Review of a minibinder against a Marinobacter DUF4262 domain

The starting design was an 83-residue minibinder with three helices and a short terminal strand, modelled against a DUF4262 domain-containing protein from Marinobacter sp. Nothing was tested at the bench; all structures and effects on binding were computed.

Target sequence: MRVHARGCNCGLCNLDDETKEKSIQEIEEKQKKNIEDHGWYCHAIGGGDDQTPTGVNYHTHGCLESFGHPDLQIVAPMPPVLAHNLFGLAIEKIKSGEKFKAGDRLSDIIKNMDVALIEAQESGRTVLRMVLPDTRGELDREKMDKPFNTQWDGPPSLPGADLFRLCLN

Starting design: DDEDDEEFKEIIAFLLYAALLALEVKTDDDDDEEDKELKKMIKKLIRKIRSGDYKIDDLKKLVKKIVKKLEEKVGDGGGVFVR

The predicted pose of the binder on its target:
């Protein structure tokens, strides 16, 4: 940023920078409030906005600092509110004293079905990926129906539209 | 463009199944008749998707209604931040 005098002559440029900075501060304040109030929040990647209303990659922040437990991940196309709800149910168990590791199965999140946990990396940190069952309750990678088995492959680096294309092939 | 419609159909089925799972894990003593009706609608829609008895535009509208209903039940996603 170049120096802006009070009442800068390039007011449009200054207003654009101030508007961007205000928006970033509002997001950071909401994230901080979620940590203070709940101990966690999550990110949606590859969607979850007006143009692509479903994200395809979700992960939490705050679980390590707040609960001493790895953060969680879901790699599946879904609305953001569903991912948040699934994380919340798992985190309720973590708050109650349960500790999960890769290879564990989570019960009592989905009626009469388990969720598998596998180790994954997210931006250089270890997280636990929650692998959701297929329509038959199957979690075995070799037995799961398409496209549910792609959860085992990991989050793609591609946009949600490209993930959508991959899931259908 | 029938192949694109079939591909889109499978992603929507995934989304509807995920929505049904969310309804199955909510605290179940909420005997909201709208929740029970929504579960029935989702199950029926999954069957229609697999049988091919639907139109894409109607399916998109139903998916939007289901997402909106879920947001009313679990909040507006205030703890979710898009990147």
């Amino acid at each position: 940023m170049r120096v802006h005098a009070r009442g800068c002559n390039c007011g449009l440029c200054n207003l654009d920078d101030e508007t961007k900075e205000k928006s970033i501060q509002e997001i950071e304040e909401k994230q901080k409030k979620n940590i203070e109030d709940h101990g966690w929040y999550c990110h949606a990647i590859g969607g979850g906005d007006d143009q692509t209303p479903t994200g395809v990659n979700y992960h939490t922040h705050g679980c390590l600092e707040s609960f001493g437990h790895p953060d969680l991940q879901i790699v599946a196309p879904m609305p953001p509110v569903l991912a948040h709800n699934l994380f919340g149910l798992a985190i309720e168990k973590i708050k109650s004293g349960e500790k999960f590791k890769a290879g564990d199965r989570l019960s009592d999140i989905i009626k009469n079905m388990d969720v598998a946990l596998i180790e994954a990396q997210e931006s250089g940190r270890t997280v636990l990926r929650m692998v959701l069952p297929d329509t038959r309750g199957e979690l075995d990678r070799e037995k799961m129906d398409k496209p549910f088995n792609t959860q085992w492959d990991g989050p793609p680096s591609l946009p949600g539209a490209d993930l959508f294309r991959l899931c259908l092939n | 463009d029938d192949e694109d419609d079939e591909e889109f159909k499978e992603i929507i089925a995934f989304l509807l199944y995920a929505a049904l799972l969310a309804l199955e894990v909510k605290t179940d003593d909420d005997d909201d008749e709208e929740d029970k009706e929504l579960k029935k609608m989702i199950k029926k829609l999954i069957r229609k998707i697999r049988s091919g008895d639907y139109k894409i535009d109607d399916l998109k509208k139903l998916v939007k209604k289901i997402v909106k209903k879920l947001e009313e039940k679990v909040g507006d996603g205030g703890g979710v931040f898009v990147r």

The binder's first helix lay across a largely nonpolar surface that included the target's Pro77, Met78, Phe148 and Phe164. Its third helix touched the target's Pro79 and Val81, and its strand paired through backbone hydrogen bonds with the target's Cys42 and Ala44.

The first variant combined glutamate 7 to leucine with leucine 15 to tryptophan, and predicted affinity was about level with the start. Position 7 made no steady contact either way. Trp15 kept the leucine's packing on the target's Pro77 and Met78 and also reached Pro79. Aromatic rings often sit well on proline, but the pair brought no net benefit and was dropped.

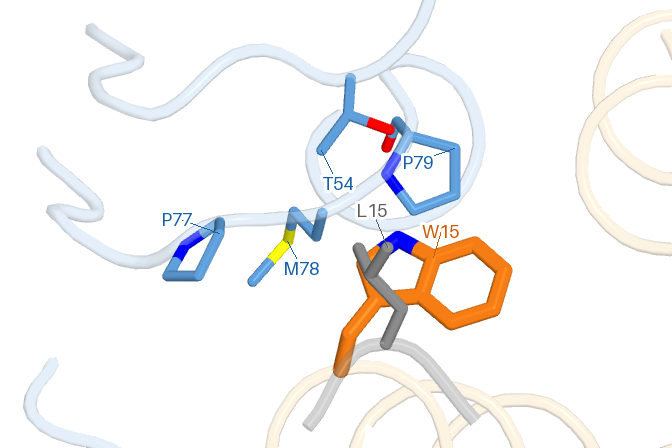
Leucine 15 to tryptophan beside the target's Pro77, Met78 and Pro79, with the old side chain gray, the new one orange and target residues blue. Throughout, dashed lines are the polar contacts of just the one model drawn; only those that persist from model to model count as bonds in the text.

The phenylalanine 8 to valine variant was expected to keep roughly the affinity of the running best. Phe8, on the first helix, had rested against the target's Phe164. The variant could not be placed reliably, so the tie was weak evidence that the ring was dispensable, and Phe8 stayed.

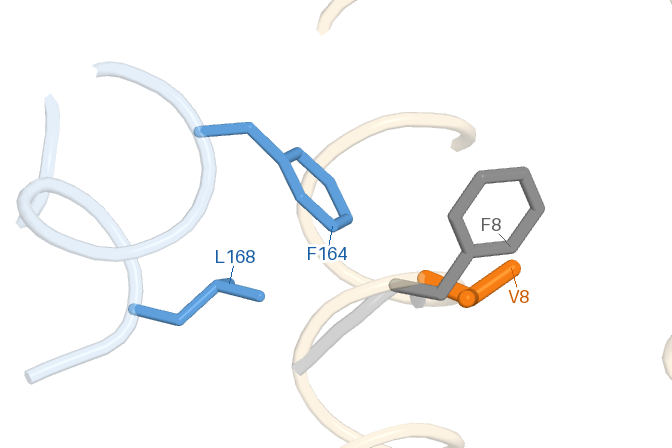
Phenylalanine 8 to valine near the target's Phe164 and Leu168, with the variant laid onto the earlier design's pose.

Modelling suggested that the binder retained its affinity after glutamate 71 to lysine. This third-helix position went from grazing the target's Val81 to grazing Pro53. Salt bridges appeared elsewhere, from binder Glu10 to target Lys146 and from binder Lys26 to target Asp108, without an overall gain. Glu71 was kept.

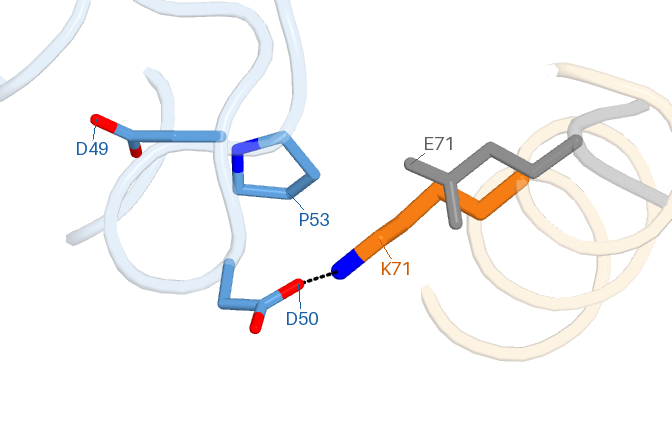
Glutamate 71 to lysine near the target's Asp49, Asp50 and Pro53, with the old binder laid onto the new pose.

For phenylalanine 81 to aspartate, the prediction was weaker binding. Phe81, in the binder's strand, had nestled against the target's Ile27, Lys30, Gln31 and Tyr41 while its backbone bonded to Cys42 and Ala44. The variant had no dependable pose, but a short, charged side chain probably could not replace that broad ring contact. The edit was discarded.

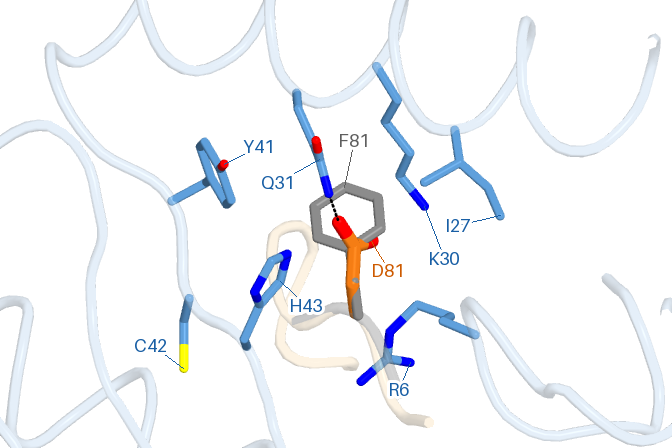
Phenylalanine 81 to aspartate, shown with the target's Ile27, Lys30, Gln31 and Tyr41.

Phenylalanine 81 to leucine gave a loss of predicted affinity, again without a trustworthy pose. Leucine preserved the nonpolar character, so the site appeared to need more than that, perhaps the ring's size or flat shape. Phe81 remained.

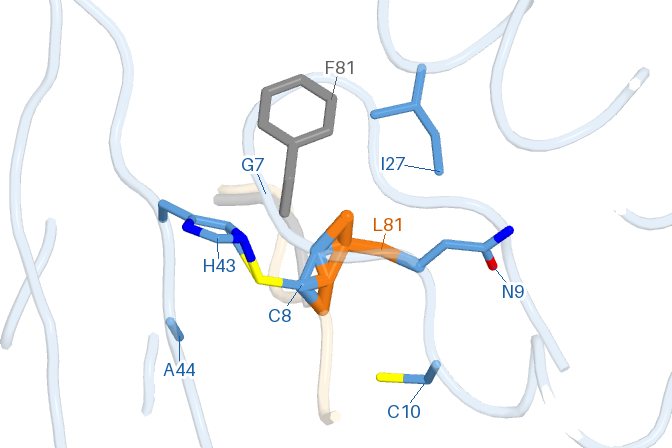
Phenylalanine 81 to leucine, shown with the target's Ile27, His43 and Ala44.

The valine 74 to leucine variant was predicted to gain affinity, and it became the running best. Both side chains, on the third helix, packed against the target's Val81, so no new partner explained the gain. Leucine's longer reach or greater preference for helices may have helped.

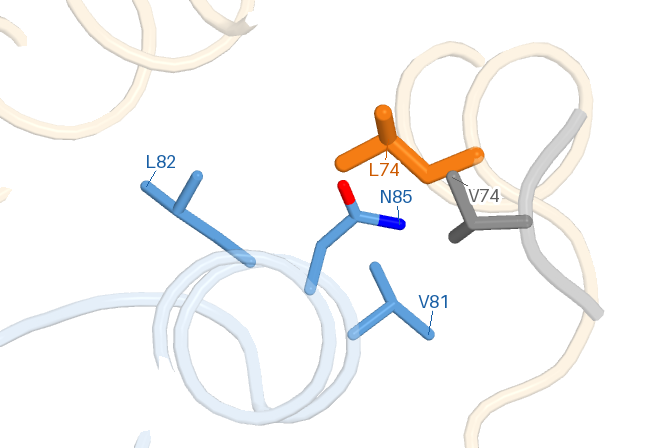
Valine 74 to leucine beside the target's Val81, Leu82 and Asn85.

With isoleucine 11 to valine and alanine 18 to asparagine together, the modelled binder gained affinity. Ile11 had touched the target's Pro77, Gly160 and Phe164, whereas Val11 retained only Pro77. Asn18 kept alanine's contact with the target's Met78 and added a hydrogen bond to the backbone of Pro77, whose carbonyl suits an amide donor. That bond was a plausible contributor, but neither edit was tried alone. Both were carried forward.

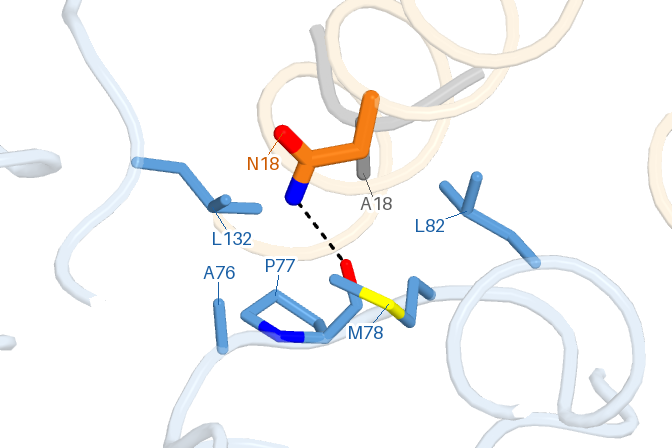
Alanine 18 to asparagine beside the target's Ala76, Pro77 and Met78.

Pairing isoleucine 46 to valine with phenylalanine 81 to methionine was predicted to reduce binding sharply. Ile46, on the second helix, had no steady target contact, while Phe81 had packed on the target's Lys30, Gln31 and Tyr41. The resulting pose was too uncertain to interpret, and this variant could not apportion the loss. Neither edit was kept.

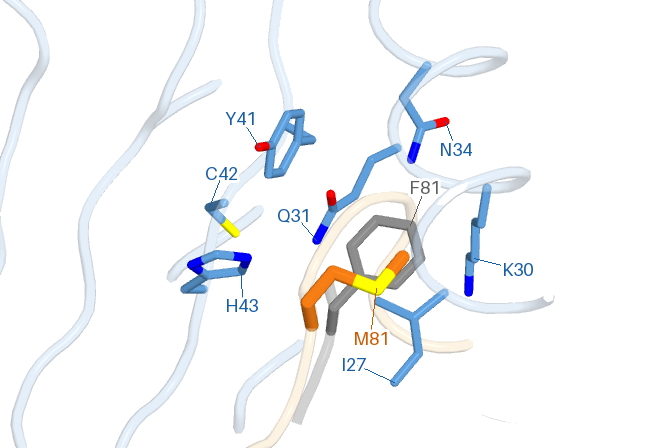
Phenylalanine 81 to methionine, shown with the target's Lys30, Gln31 and Tyr41.

Lysine 64 to asparagine left predicted affinity about unchanged. Either residue only brushed the target's Pro53 from the third helix, suggesting a peripheral position. Binder Tyr17 picked up packing and a hydrogen bond with the target's Asp134, to no evident advantage, and Lys64 stayed.

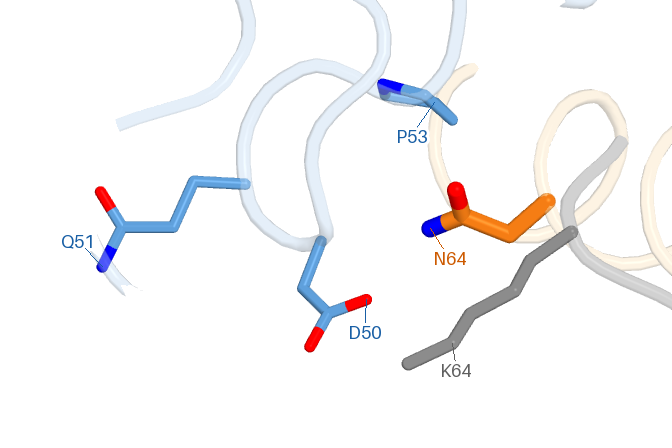
Lysine 64 to asparagine near the target's Asp50, Gln51 and Pro53.

The alanine 22 to tryptophan variant was expected to lose affinity. Both residues met the target's Leu82 from the first helix, so the much larger ring found no new partner and may have crowded the site. A contact gained between binder Ile56 and target Cys167 did not compensate, and Ala22 was retained.

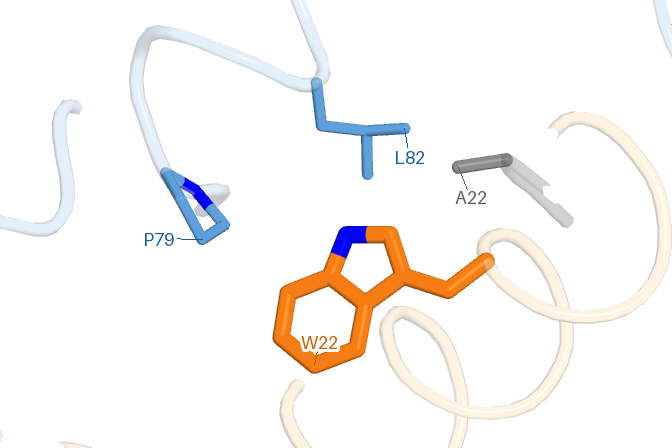
Alanine 22 to tryptophan beside the target's Pro79 and Leu82.

Modelling indicated a large gain in affinity upon valine 25 to leucine. In the loop after the first helix, Val25 had only skimmed the target's Leu86, Leu89, Ile109 and Ile110. Leu25 settled against Leu82, Asn85 and Leu89, its extra length apparently filling a mostly hydrophobic patch. Binder Tyr17 also engaged the target's Asp134 and binder Lys26 met Ile109, although Val11 and Arg83 lost some packing. This became the running best.

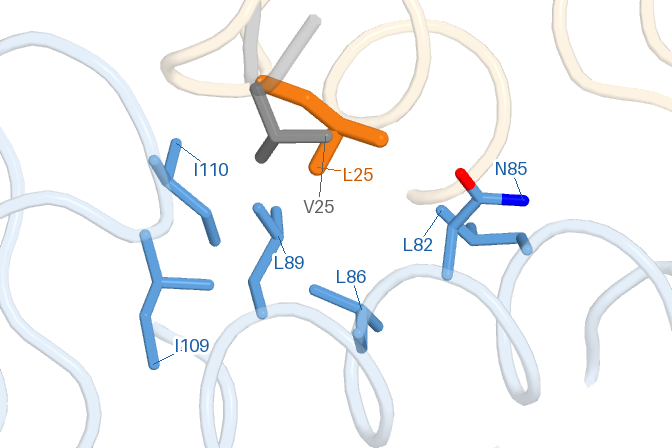
Valine 25 to leucine among the target's Leu82, Asn85, Leu86, Leu89, Ile109 and Ile110.

For isoleucine 46 to valine alone, the prediction was much weaker binding. Neither residue held a target contact, and the loss of binder Glu7's packing on target Leu163 hardly explained the drop. Ile46, which was kept, may support the binder's own fold. This edit could also have caused the earlier paired loss, leaving the effect of Met81 unresolved.

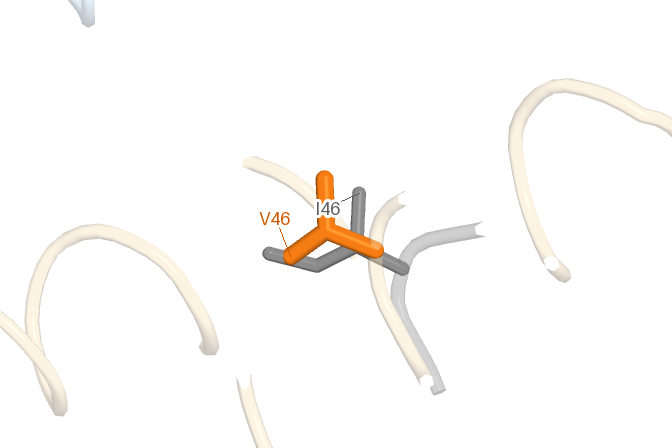
Isoleucine 46 to valine, with no target residue close enough to be drawn.

Valine 11 to glutamate lowered predicted affinity. In the running best, Val11 lay against the target's Phe164. Glu11 instead met Thr54 and Pro77 and hydrogen-bonded to the backbone of Gly55. The pose shifted, and binder Glu7, Phe8 and Glu10 lost packing. A charge on this nonpolar face probably cost more than the bond returned, so Val11 stayed.

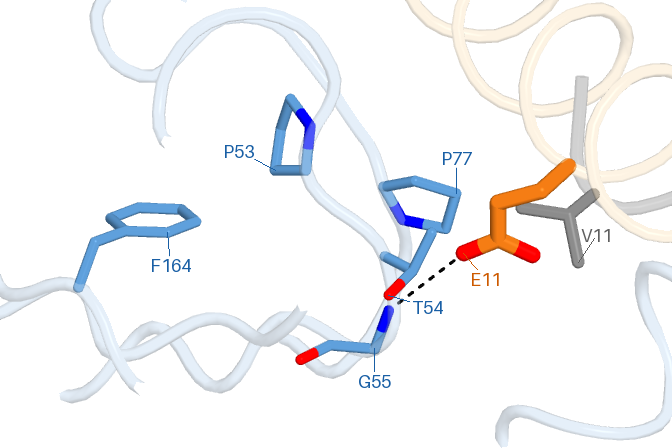
Valine 11 to glutamate near the target's Thr54, Gly55, Pro77 and Phe164.

The asparagine 18 to histidine variant was predicted to lose much affinity. His18 preserved both the bond to the target's Pro77 backbone and the contact with Met78. However, binder Glu10, Phe14 and Leu15 lost packing on the target's Pro147, Gln151 and Pro77, respectively. The bulkier ring may have unseated the helix, and Asn18 was kept.

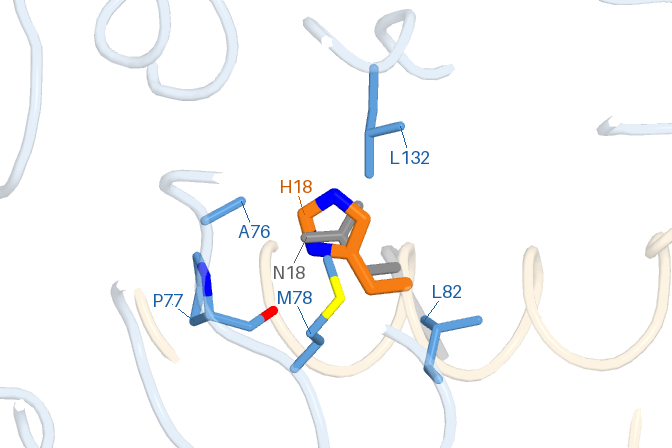
Asparagine 18 to histidine beside the target's Ala76, Pro77 and Met78.

After lysine 60 to tryptophan, the modelled binder held about the same affinity. This third-helix position traded the target's Leu168 for Pro53. Binder Gly75 and Asp76 gained backbone hydrogen bonds to the target's Asn85 and His84, while Leu74 lost its bond to Asn85. The exchanges seemed to cancel, and Lys60 remained.

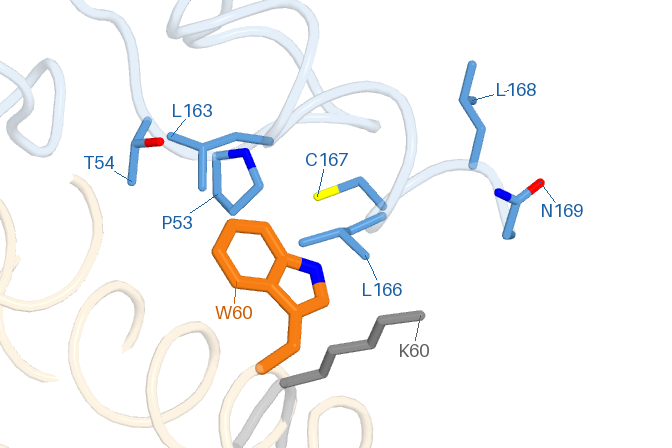
Lysine 60 to tryptophan near the target's Pro53 and Leu168.

Leucine 74 to tryptophan was predicted to reduce binding greatly. Trp74 still packed on the target's Val81 and Asn85, but the backbone hydrogen bond to Asn85 disappeared, as did binder Glu71's contact with Val81. Gains at binder Lys60 and Arg83 did not offset this. The site seemed to accommodate leucine but not a bulky indole, and the edit was dropped.

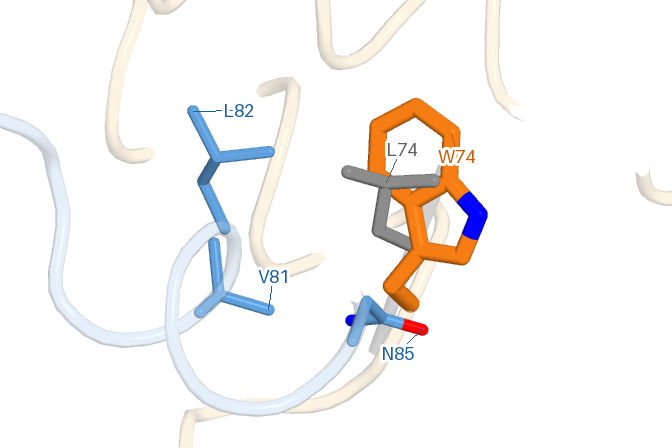
Leucine 74 to tryptophan beside the target's Val81, Leu82 and Asn85.

The best design overall carried valine 74 to leucine, isoleucine 11 to valine, alanine 18 to asparagine and valine 25 to leucine. It was predicted to bind far better than the start, with a confidently modelled interface.

Final design: DDEDDEEFKEVIAFLLYNALLALELKTDDDDDEEDKELKKMIKKLIRKIRSGDYKIDDLKKLVKKIVKKLEEKLGDGGGVFVR

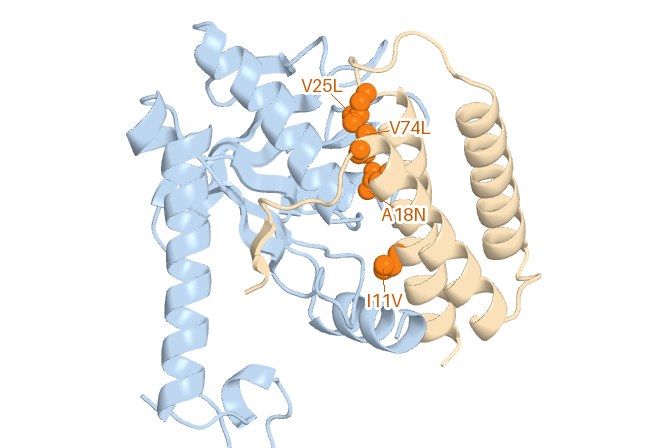
The whole final complex, with the target pale blue, the binder pale orange and side chains that differ from the start as orange spheres.

For this target, the predictions favored medium-sized aliphatic side chains against the helix bearing Val81, Leu82, Asn85 and Leu89, supplied by binder Leu25 and Leu74. On the binder's first helix, they favored a nonpolar residue at 11, a compact hydrogen-bond donor at 18 (supported only together with Val11) and a small residue at 22. Binder Phe14, Leu15 and Tyr17 filled out that face, although 14 and 17 were never varied. The predictions also favored keeping Phe81 on the paired strand and Ile46 away from the interface. They argued against acidic residues at 11 and 81, leucine at 81, and rings at 18, 22 and 74, while the edits tried at 60, 64 and 71 made little difference.